# Minibinder mutations against a Nonomuraea C2H2-type domain-containing protein

A tryptophan in a loop is the most distinctive residue at this site on a C2H2-type domain-containing protein from Nonomuraea. The site also includes prolines, arginines and hydrophobic side chains. All structures and binding effects here came from calculation, not experiment.

Target: MSGGRLRLLATQARQREQAEAREREEARRPRCELCGEPLPTDHRHLLELPAREPRCACRACQLLFDHAATGAGHYRLLPDRRLRLSGLTVDDQTWARLRTPVRMVFLVQEEAAGQIVQFYPSPAGPVRATVDRSAWELLRSAHPDLAGLLPDVEALLLDRDRGAWIVPVDDCYALAGTIRAHWRGMTGGPGVREHISRFFTDLDARCVTVPAAGNDRSPA

Starting binder: GGGSPEDVREMRRLLRMLFPDFLDDPEKNSPERMREHLRTFLRSAPPVEELPPDLREIVRRIREVLRR

Predicted complex (target, then binder):
Amino acid sequence: MSGGRLRLLATQARQREQAEAREREEARRPRCELCGEPLPTDHRHLLELPAREPRCACRACQLLFDHAATGAGHYRLLPDRRLRLSGLTVDDQTWARLRTPVRMVFLVQEEAAGQIVQFYPSPAGPVRATVDRSAWELLRSAHPDLAGLLPDVEALLLDRDRGAWIVPVDDCYALAGTIRAHWRGMTGGPGVREHISRFFTDLDARCVTVPAAGNDRSPA
Amino acid sequence: GGGSPEDVREMRRLLRMLFPDFLDDPEKNSPERMREHLRTFLRSAPPVEELPPDLREIVRRIREVLRR
């Protein structure tokens, strides 16, 4: 009699532990910020405009809300492509016309405002500055690869030492957030440079390279 | 007077503190260009009360050199 009851209690304890483990895993799963549906670990995001906030989204909400207008803003699906532009070289005159104070910059076409902006990381978050339209047109006219750069959701990443890429704009925000989180003391320290180096290593591992000759990989 | 050699040195020091990869080329970074970079940083930064103390001091120094 007591042996049977002890075995039943042990079974119930194991079942309770398994249920609690499943509940903890379920609570950790990311959820769609539009409808609440649980998401796989690898999921896409909508960019909420004008605030430029990435939102986790299930596939149904991606399709329903991409380009959908809401009250004061709308959503755009963030691309999942990253392209290395191996044939893109920016000359010193074009760099000077960008008026950037650093060696690395993200350039974004803001569709609603009709302007080009640059972003670069700082300890206070991304610095944002308007880019002269003549500098942008010079860059575009010299580099046909840029014809397919998507407004708002993609950035042209330029680094004077490493090259050029087309990336989703949230890569800019991720790098800026990492730099802000690891900023140490007044000079930023060598840890910031290591985080920048790791960002480019990870980016190169995820890129598709666009060849220097021909533009057969146009994002149309 | 915002062009004094002391103000120029202070602006460079501040820009190096903010940007480890700052393009410190004296021929291409006129005092006016450096003020423009510092103003652009200030416009992008969150309110001072949201900043850590070290960065608040940097912002105070930026505002001071830009007033001169």

The 68-residue binder met the target mainly through its second helix and the loop after its first. Each step was made from, and compared with, the best design so far. Mutations always refer to the binder.

## Step 1: L23D/F41E

L23D/F41E gave a large predicted loss. Loop residue L23 had lain along target P101, V102 and R103, and F41 in helix 2 had rested on target S122 and A124. Both hydrophobic side chains became acids, and the variant could not be placed reliably.

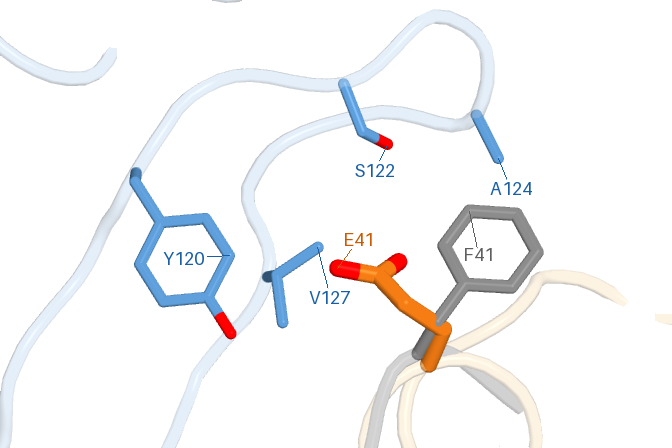
F41E overlaid on the earlier pose near target S122 and A124, with the old side chain gray, the new one orange and target residues blue. Each close-up shows one of several predicted models, with close polar atoms joined by dashes; the discussion ignores those that don't recur across predictions.

## Step 2: P20S/F41W

The calculation strongly disfavored P20S/F41W. The backbone of loop residue P20 had hydrogen-bonded to target R193. Serine may have loosened the loop, or tryptophan crowded target S122 and A124, but the binding mode was too uncertain to tell.

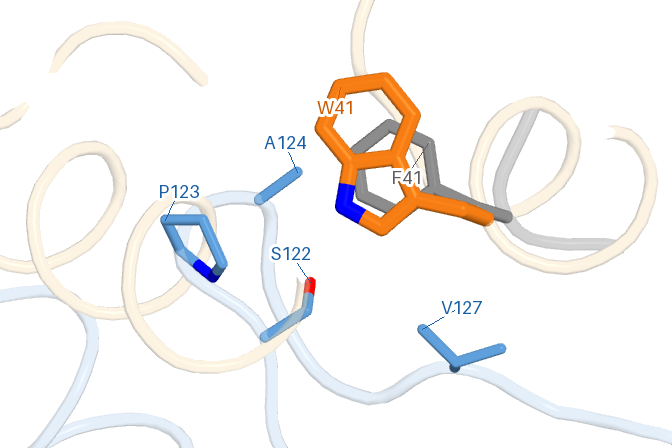
F41W overlaid on the earlier pose beside target S122, P123 and A124.

## Step 3: D21K/F41Y/S44G

Computed binding fell sharply with D21K/F41Y/S44G. Loop residue D21, against target V102, reversed charge, and F41 gained a hydroxyl. Glycine removed a helix 2 side chain from beside target V127 and R128. No dependable complex emerged.

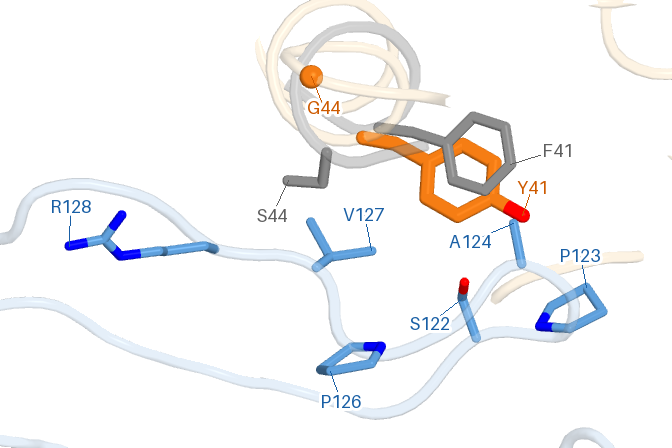
F41Y and S44G overlaid on the earlier pose near target A124, V127 and R128.

## Step 4: F22W/D54A

F22W/D54A was expected to hurt badly. F22 in the loop had leaned on target P101, while D54 in helix 3 only grazed target G185. The larger ring may not have fitted, though the pose was too uncertain to confirm it.

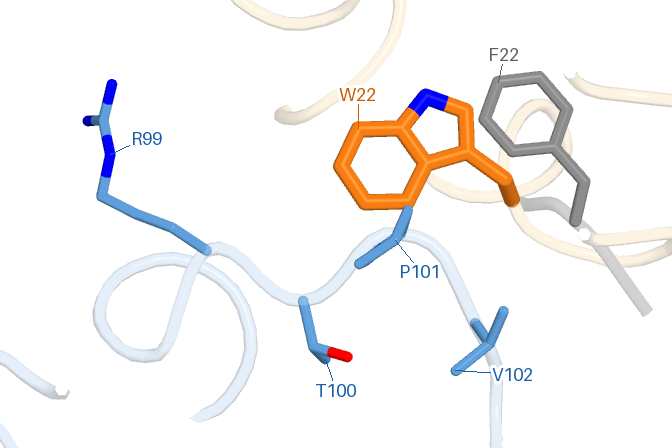
F22W overlaid on the earlier pose beside target P101.

## Step 5: G3F/L23D

G3F/L23D produced a large predicted gain and became the best design so far. D23 kept the backbone hydrogen bond to target P101 and added salt bridges to target R103 and R160, a natural match for an acid. Position 3 had no lasting target contact before or after, so D23 was the likelier cause. In hindsight, that pointed to F41E as the problem in step 1.

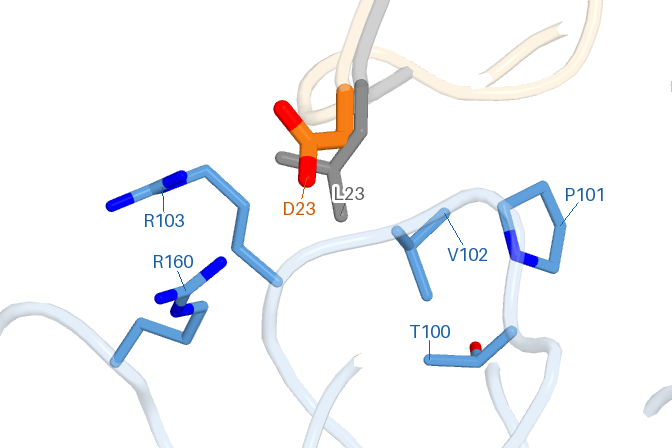
L23D with target P101, R103 and R160.

## Step 6: F19M/D21S/D54E

F19M/D21S/D54E left computed binding about level and was not kept. In the loop, M19 retained target V102 and Y120 but exchanged S122 and V127 for P101. S21 touched target M104 and formed a backbone hydrogen bond with R103, while E54 settled against target W183. Gains and losses may have canceled.

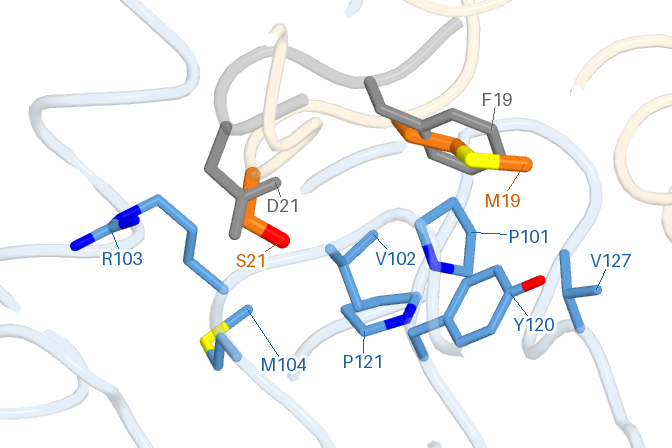
F19M and D21S near target V102, M104 and Y120.

## Step 7: P20G/H37Y/A45L

The calculation was roughly indifferent to P20G/H37Y/A45L, so it was set aside. In helix 2, Y37 extended histidine's contact with target P101 to R99 and T100, hydrogen-bonding to the T100 backbone. However, G20 lost target V192, and D23 lost its backbone bond to target P101. Loop residue L45, like alanine, only brushed target A124.

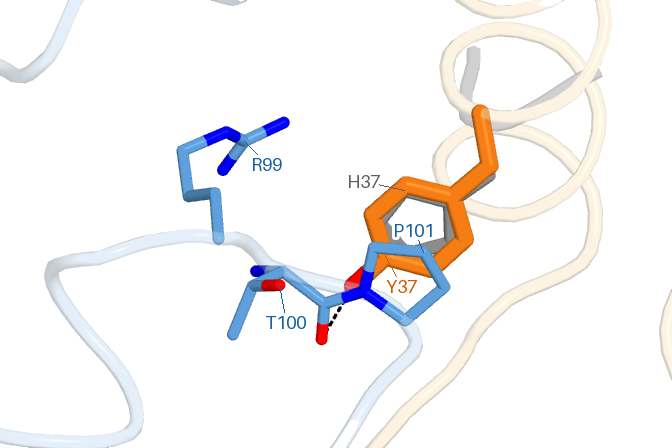
H37Y beside target R99, T100 and P101.

## Step 8: D21F/F22L/E57M

D21F/F22L/E57M was favored by the calculation, and all three were carried forward with G3F/L23D. D21 had touched only target V102. F21 also reached target M104, P121, L175, I196 and F200, and its backbone bonded to R103. Filling this hydrophobic pocket plausibly explained the gain. L22 stayed on target P101, and position 57 in helix 3 remained clear of the target.

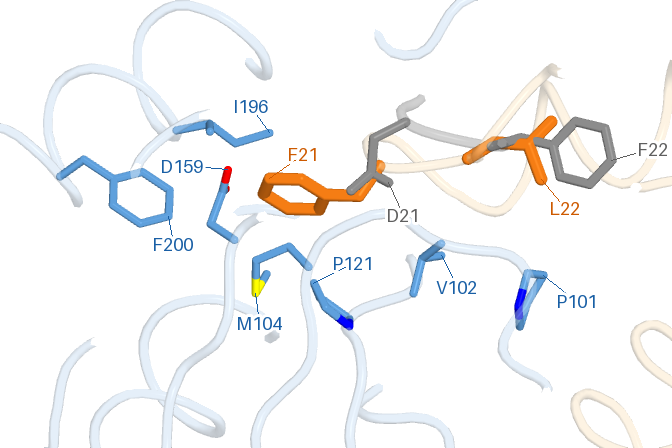
D21F and F22L with target P101, M104, P121, I196 and F200.

## Step 9: F19R/L22Y/I58T

A large predicted loss followed F19R/L22Y/I58T. F19 had covered target V102, Y120, S122 and V127, L22 had met target P101, and I58 in helix 3 had met target W183. More polar side chains probably suited these largely nonpolar surfaces poorly, but no trustworthy placement was found.

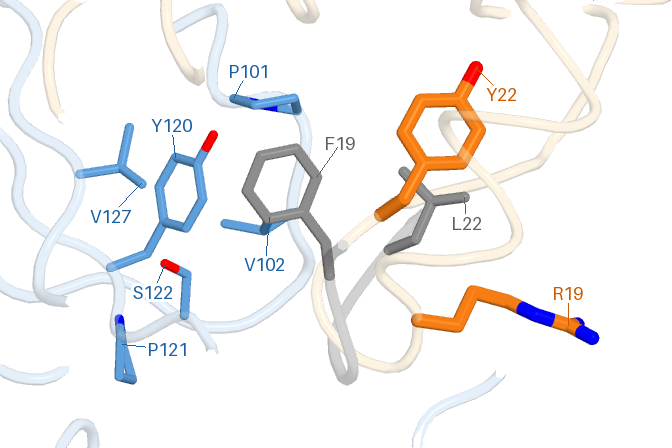
F19R and L22Y overlaid on the earlier pose near target P101, V102 and Y120.

## Step 10: F21Y/D23T/S44D

With F21Y/D23T/S44D, computed binding went far down. Y21 hydrogen-bonded to the target P121 backbone but lost L175 and F200, suggesting a poorer fit in the pocket. T23 gave up the salt bridge to target R103, and D44 lost target V127. Any of these could have contributed.

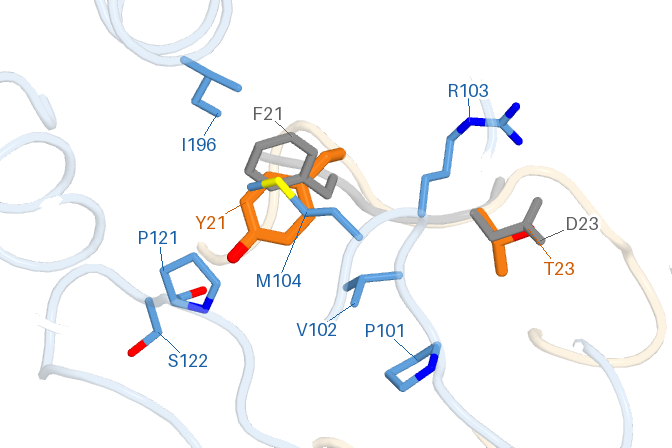
F21Y and D23T near target R103, P121 and I196.

## Step 11: L18E/F41Y

L18E/F41Y was heavily disfavored by the calculation. Position 18 in helix 1 only skimmed the target either way. Y41 kept target A124 but traded S122 for V127, while binder F19 lost both S122 and V127. The added hydroxyl may have disturbed how the two rings shared this surface.

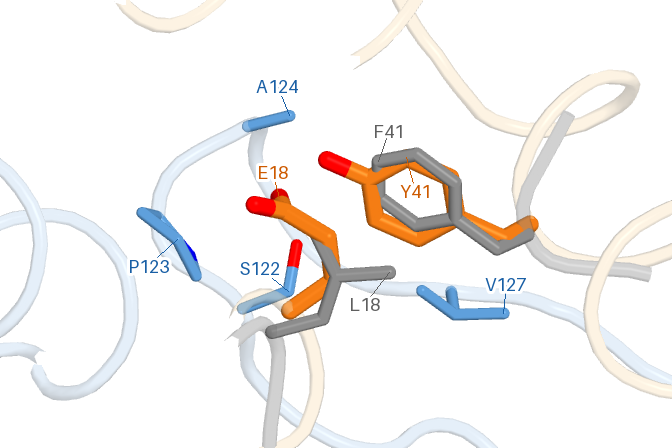
F41Y and L18E near target S122, A124 and V127.

## Step 12: R33D/F41Y/L51I

R33D/F41Y/L51I also brought a large predicted loss. Position 33 in helix 2 and loop position 51 shed only faint contacts, with target R99/T100 and A124 respectively. Y41 repeated its shift from target S122 to V127, and binder F21 lost target P121. The recurrence made F41Y the main suspect.

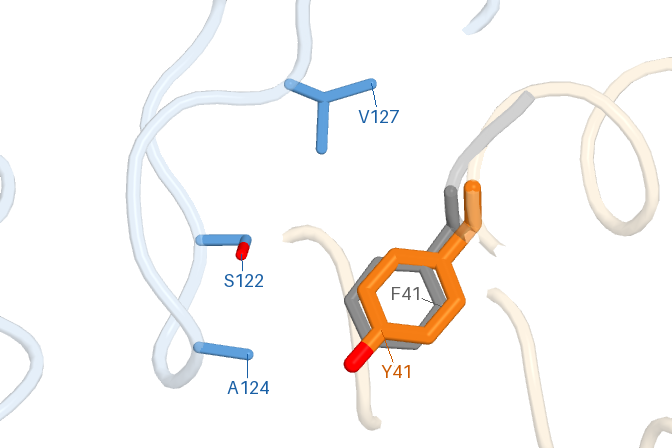
F41Y beside target S122, A124 and V127.

## Step 13: F21D/L22F/S44N

F21D/L22F/S44N was expected to hurt. D21 hydrogen-bonded to the backbone of target R103 and M104, but left the hydrophobic pocket empty and put its charge near target D159. F22 still met target P101, and N44 kept serine's contacts while resting more on target R128.

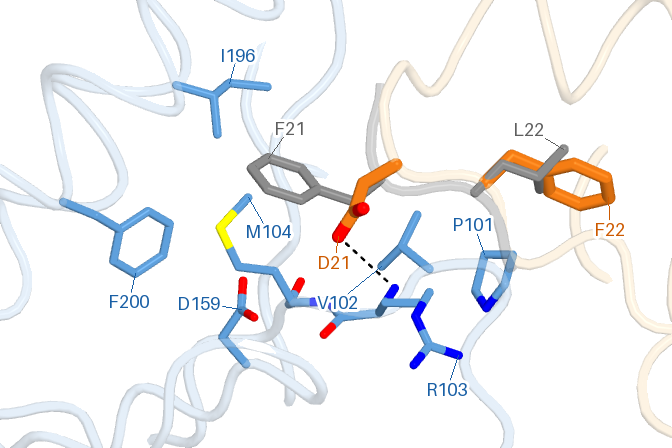
F21D and L22F near target P101, M104, D159 and F200.

## Step 14: L18F/P20I/F21W

Computed binding dropped steeply for L18F/P20I/F21W. L18 had been peripheral, but P20 had nestled against target I179, V192 and I196, beside the pocket holding F21. Three bulkier residues may have overcrowded the area, though no reliable pose was available to check.

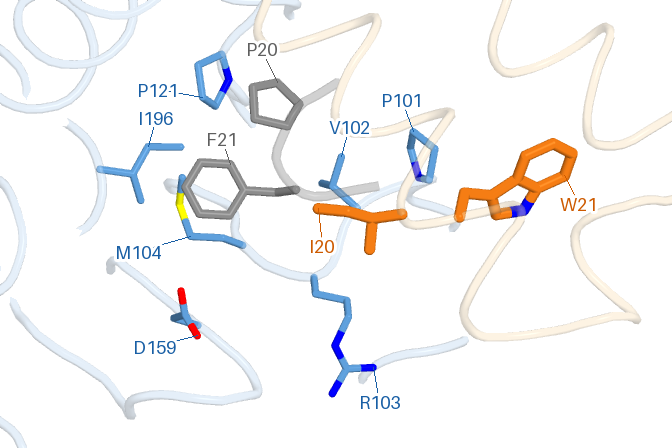
F21W and P20I overlaid on the earlier pose near target M104, P121 and I196.

## Step 15: P20G/D23N/L55S

The calculation disfavored P20G/D23N/L55S. G20 lost proline's hydrophobic contacts, and neutral N23 left target P101 and R103, with both now hydrogen-bonding to target R193. In helix 3, S55 dropped target A124 and only grazed P123 and W183. Binder F21 also lost its backbone bond to target R103, suggesting the loop had slipped.

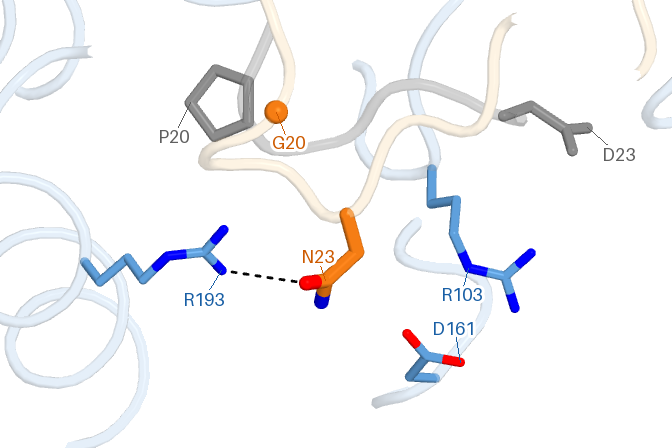
D23N and P20G near target R103 and R193, with the old binder overlaid on the new pose.

## Step 16: P52E/D54L/L55V

P52E/D54L/L55V made little difference to computed binding and was not adopted. Loop position 52 lost a faint touch on target R180. L54 kept target W183 and sat more closely against G185, while V55 held target P123 and W183 but lost A124. This edge seemed tolerant of modest changes.

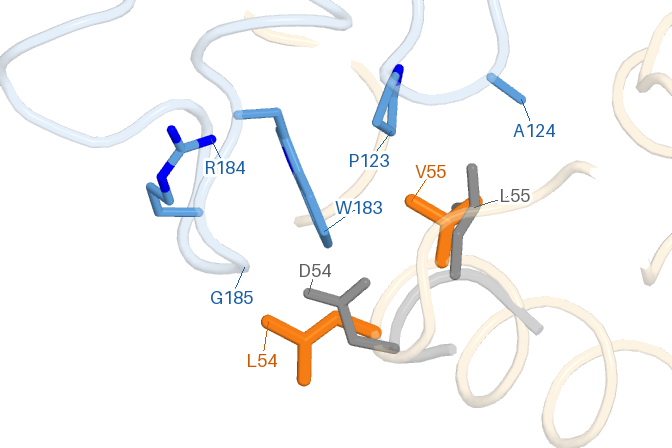
L55V and D54L beside target P123, W183 and G185.

## Step 17: F21D/S44N

F21D/S44N gave a predicted loss. D21 kept target V102 and the backbone bond to R103 but lost the rest of the pocket, and binder P20 lost target I179 and I196. N44 preserved serine's contacts, so removing the ring was the likelier cause. The loss in step 13 evidently did not require L22F.

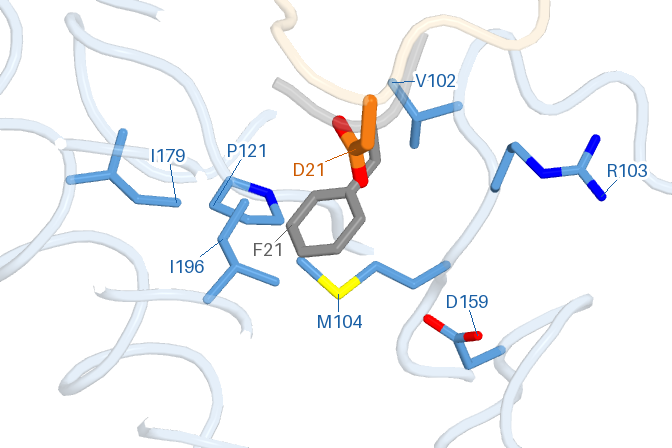
F21D near target V102, M104 and I196.

## What the predictions favor

The best design overall came from step 8 and carried G3F/D21F/F22L/D23 as its changed region and N-terminal mutation, plus E57M; relative to the start, that is G3F/D21F/F22L/L23D/E57M. Its computed binding was far better than the starting binder's, with a confidently modelled interface.

Final binder: GGFSPEDVREMRRLLRMLFPFLDDDPEKNSPERMREHLRTFLRSAPPVEELPPDLRMIVRRIREVLRR

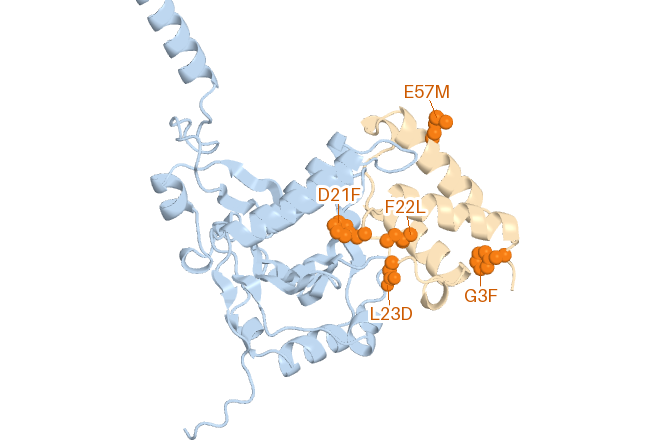
The final complex, with the target pale blue, the binder pale orange and mutated side chains as orange spheres.

No mutation was tried alone, so these preferences are inferences. The predictions favor an interface centered on binder positions 19 to 23. Position 21 suits phenylalanine, filling the pocket formed by target M104, P121, L175, I196 and F200. Position 23 suits aspartate beside target R103, with its backbone bonded to target P101. Around them, the models support a hydrophobic residue at 19, proline at 20, and leucine or phenylalanine at 22.

Outside the loop, the predictions favor keeping F41 against target S122 and A124, since every variant replacing it showed a large computed loss. S44 provides a hydrogen bond to the target R128 backbone, and hydrophobic residues at 55 and 58 suit target W183. The changes to avoid are charge at 19, polar or larger side chains at 21 and 41, larger rings at 22, and loss of the acid at 23.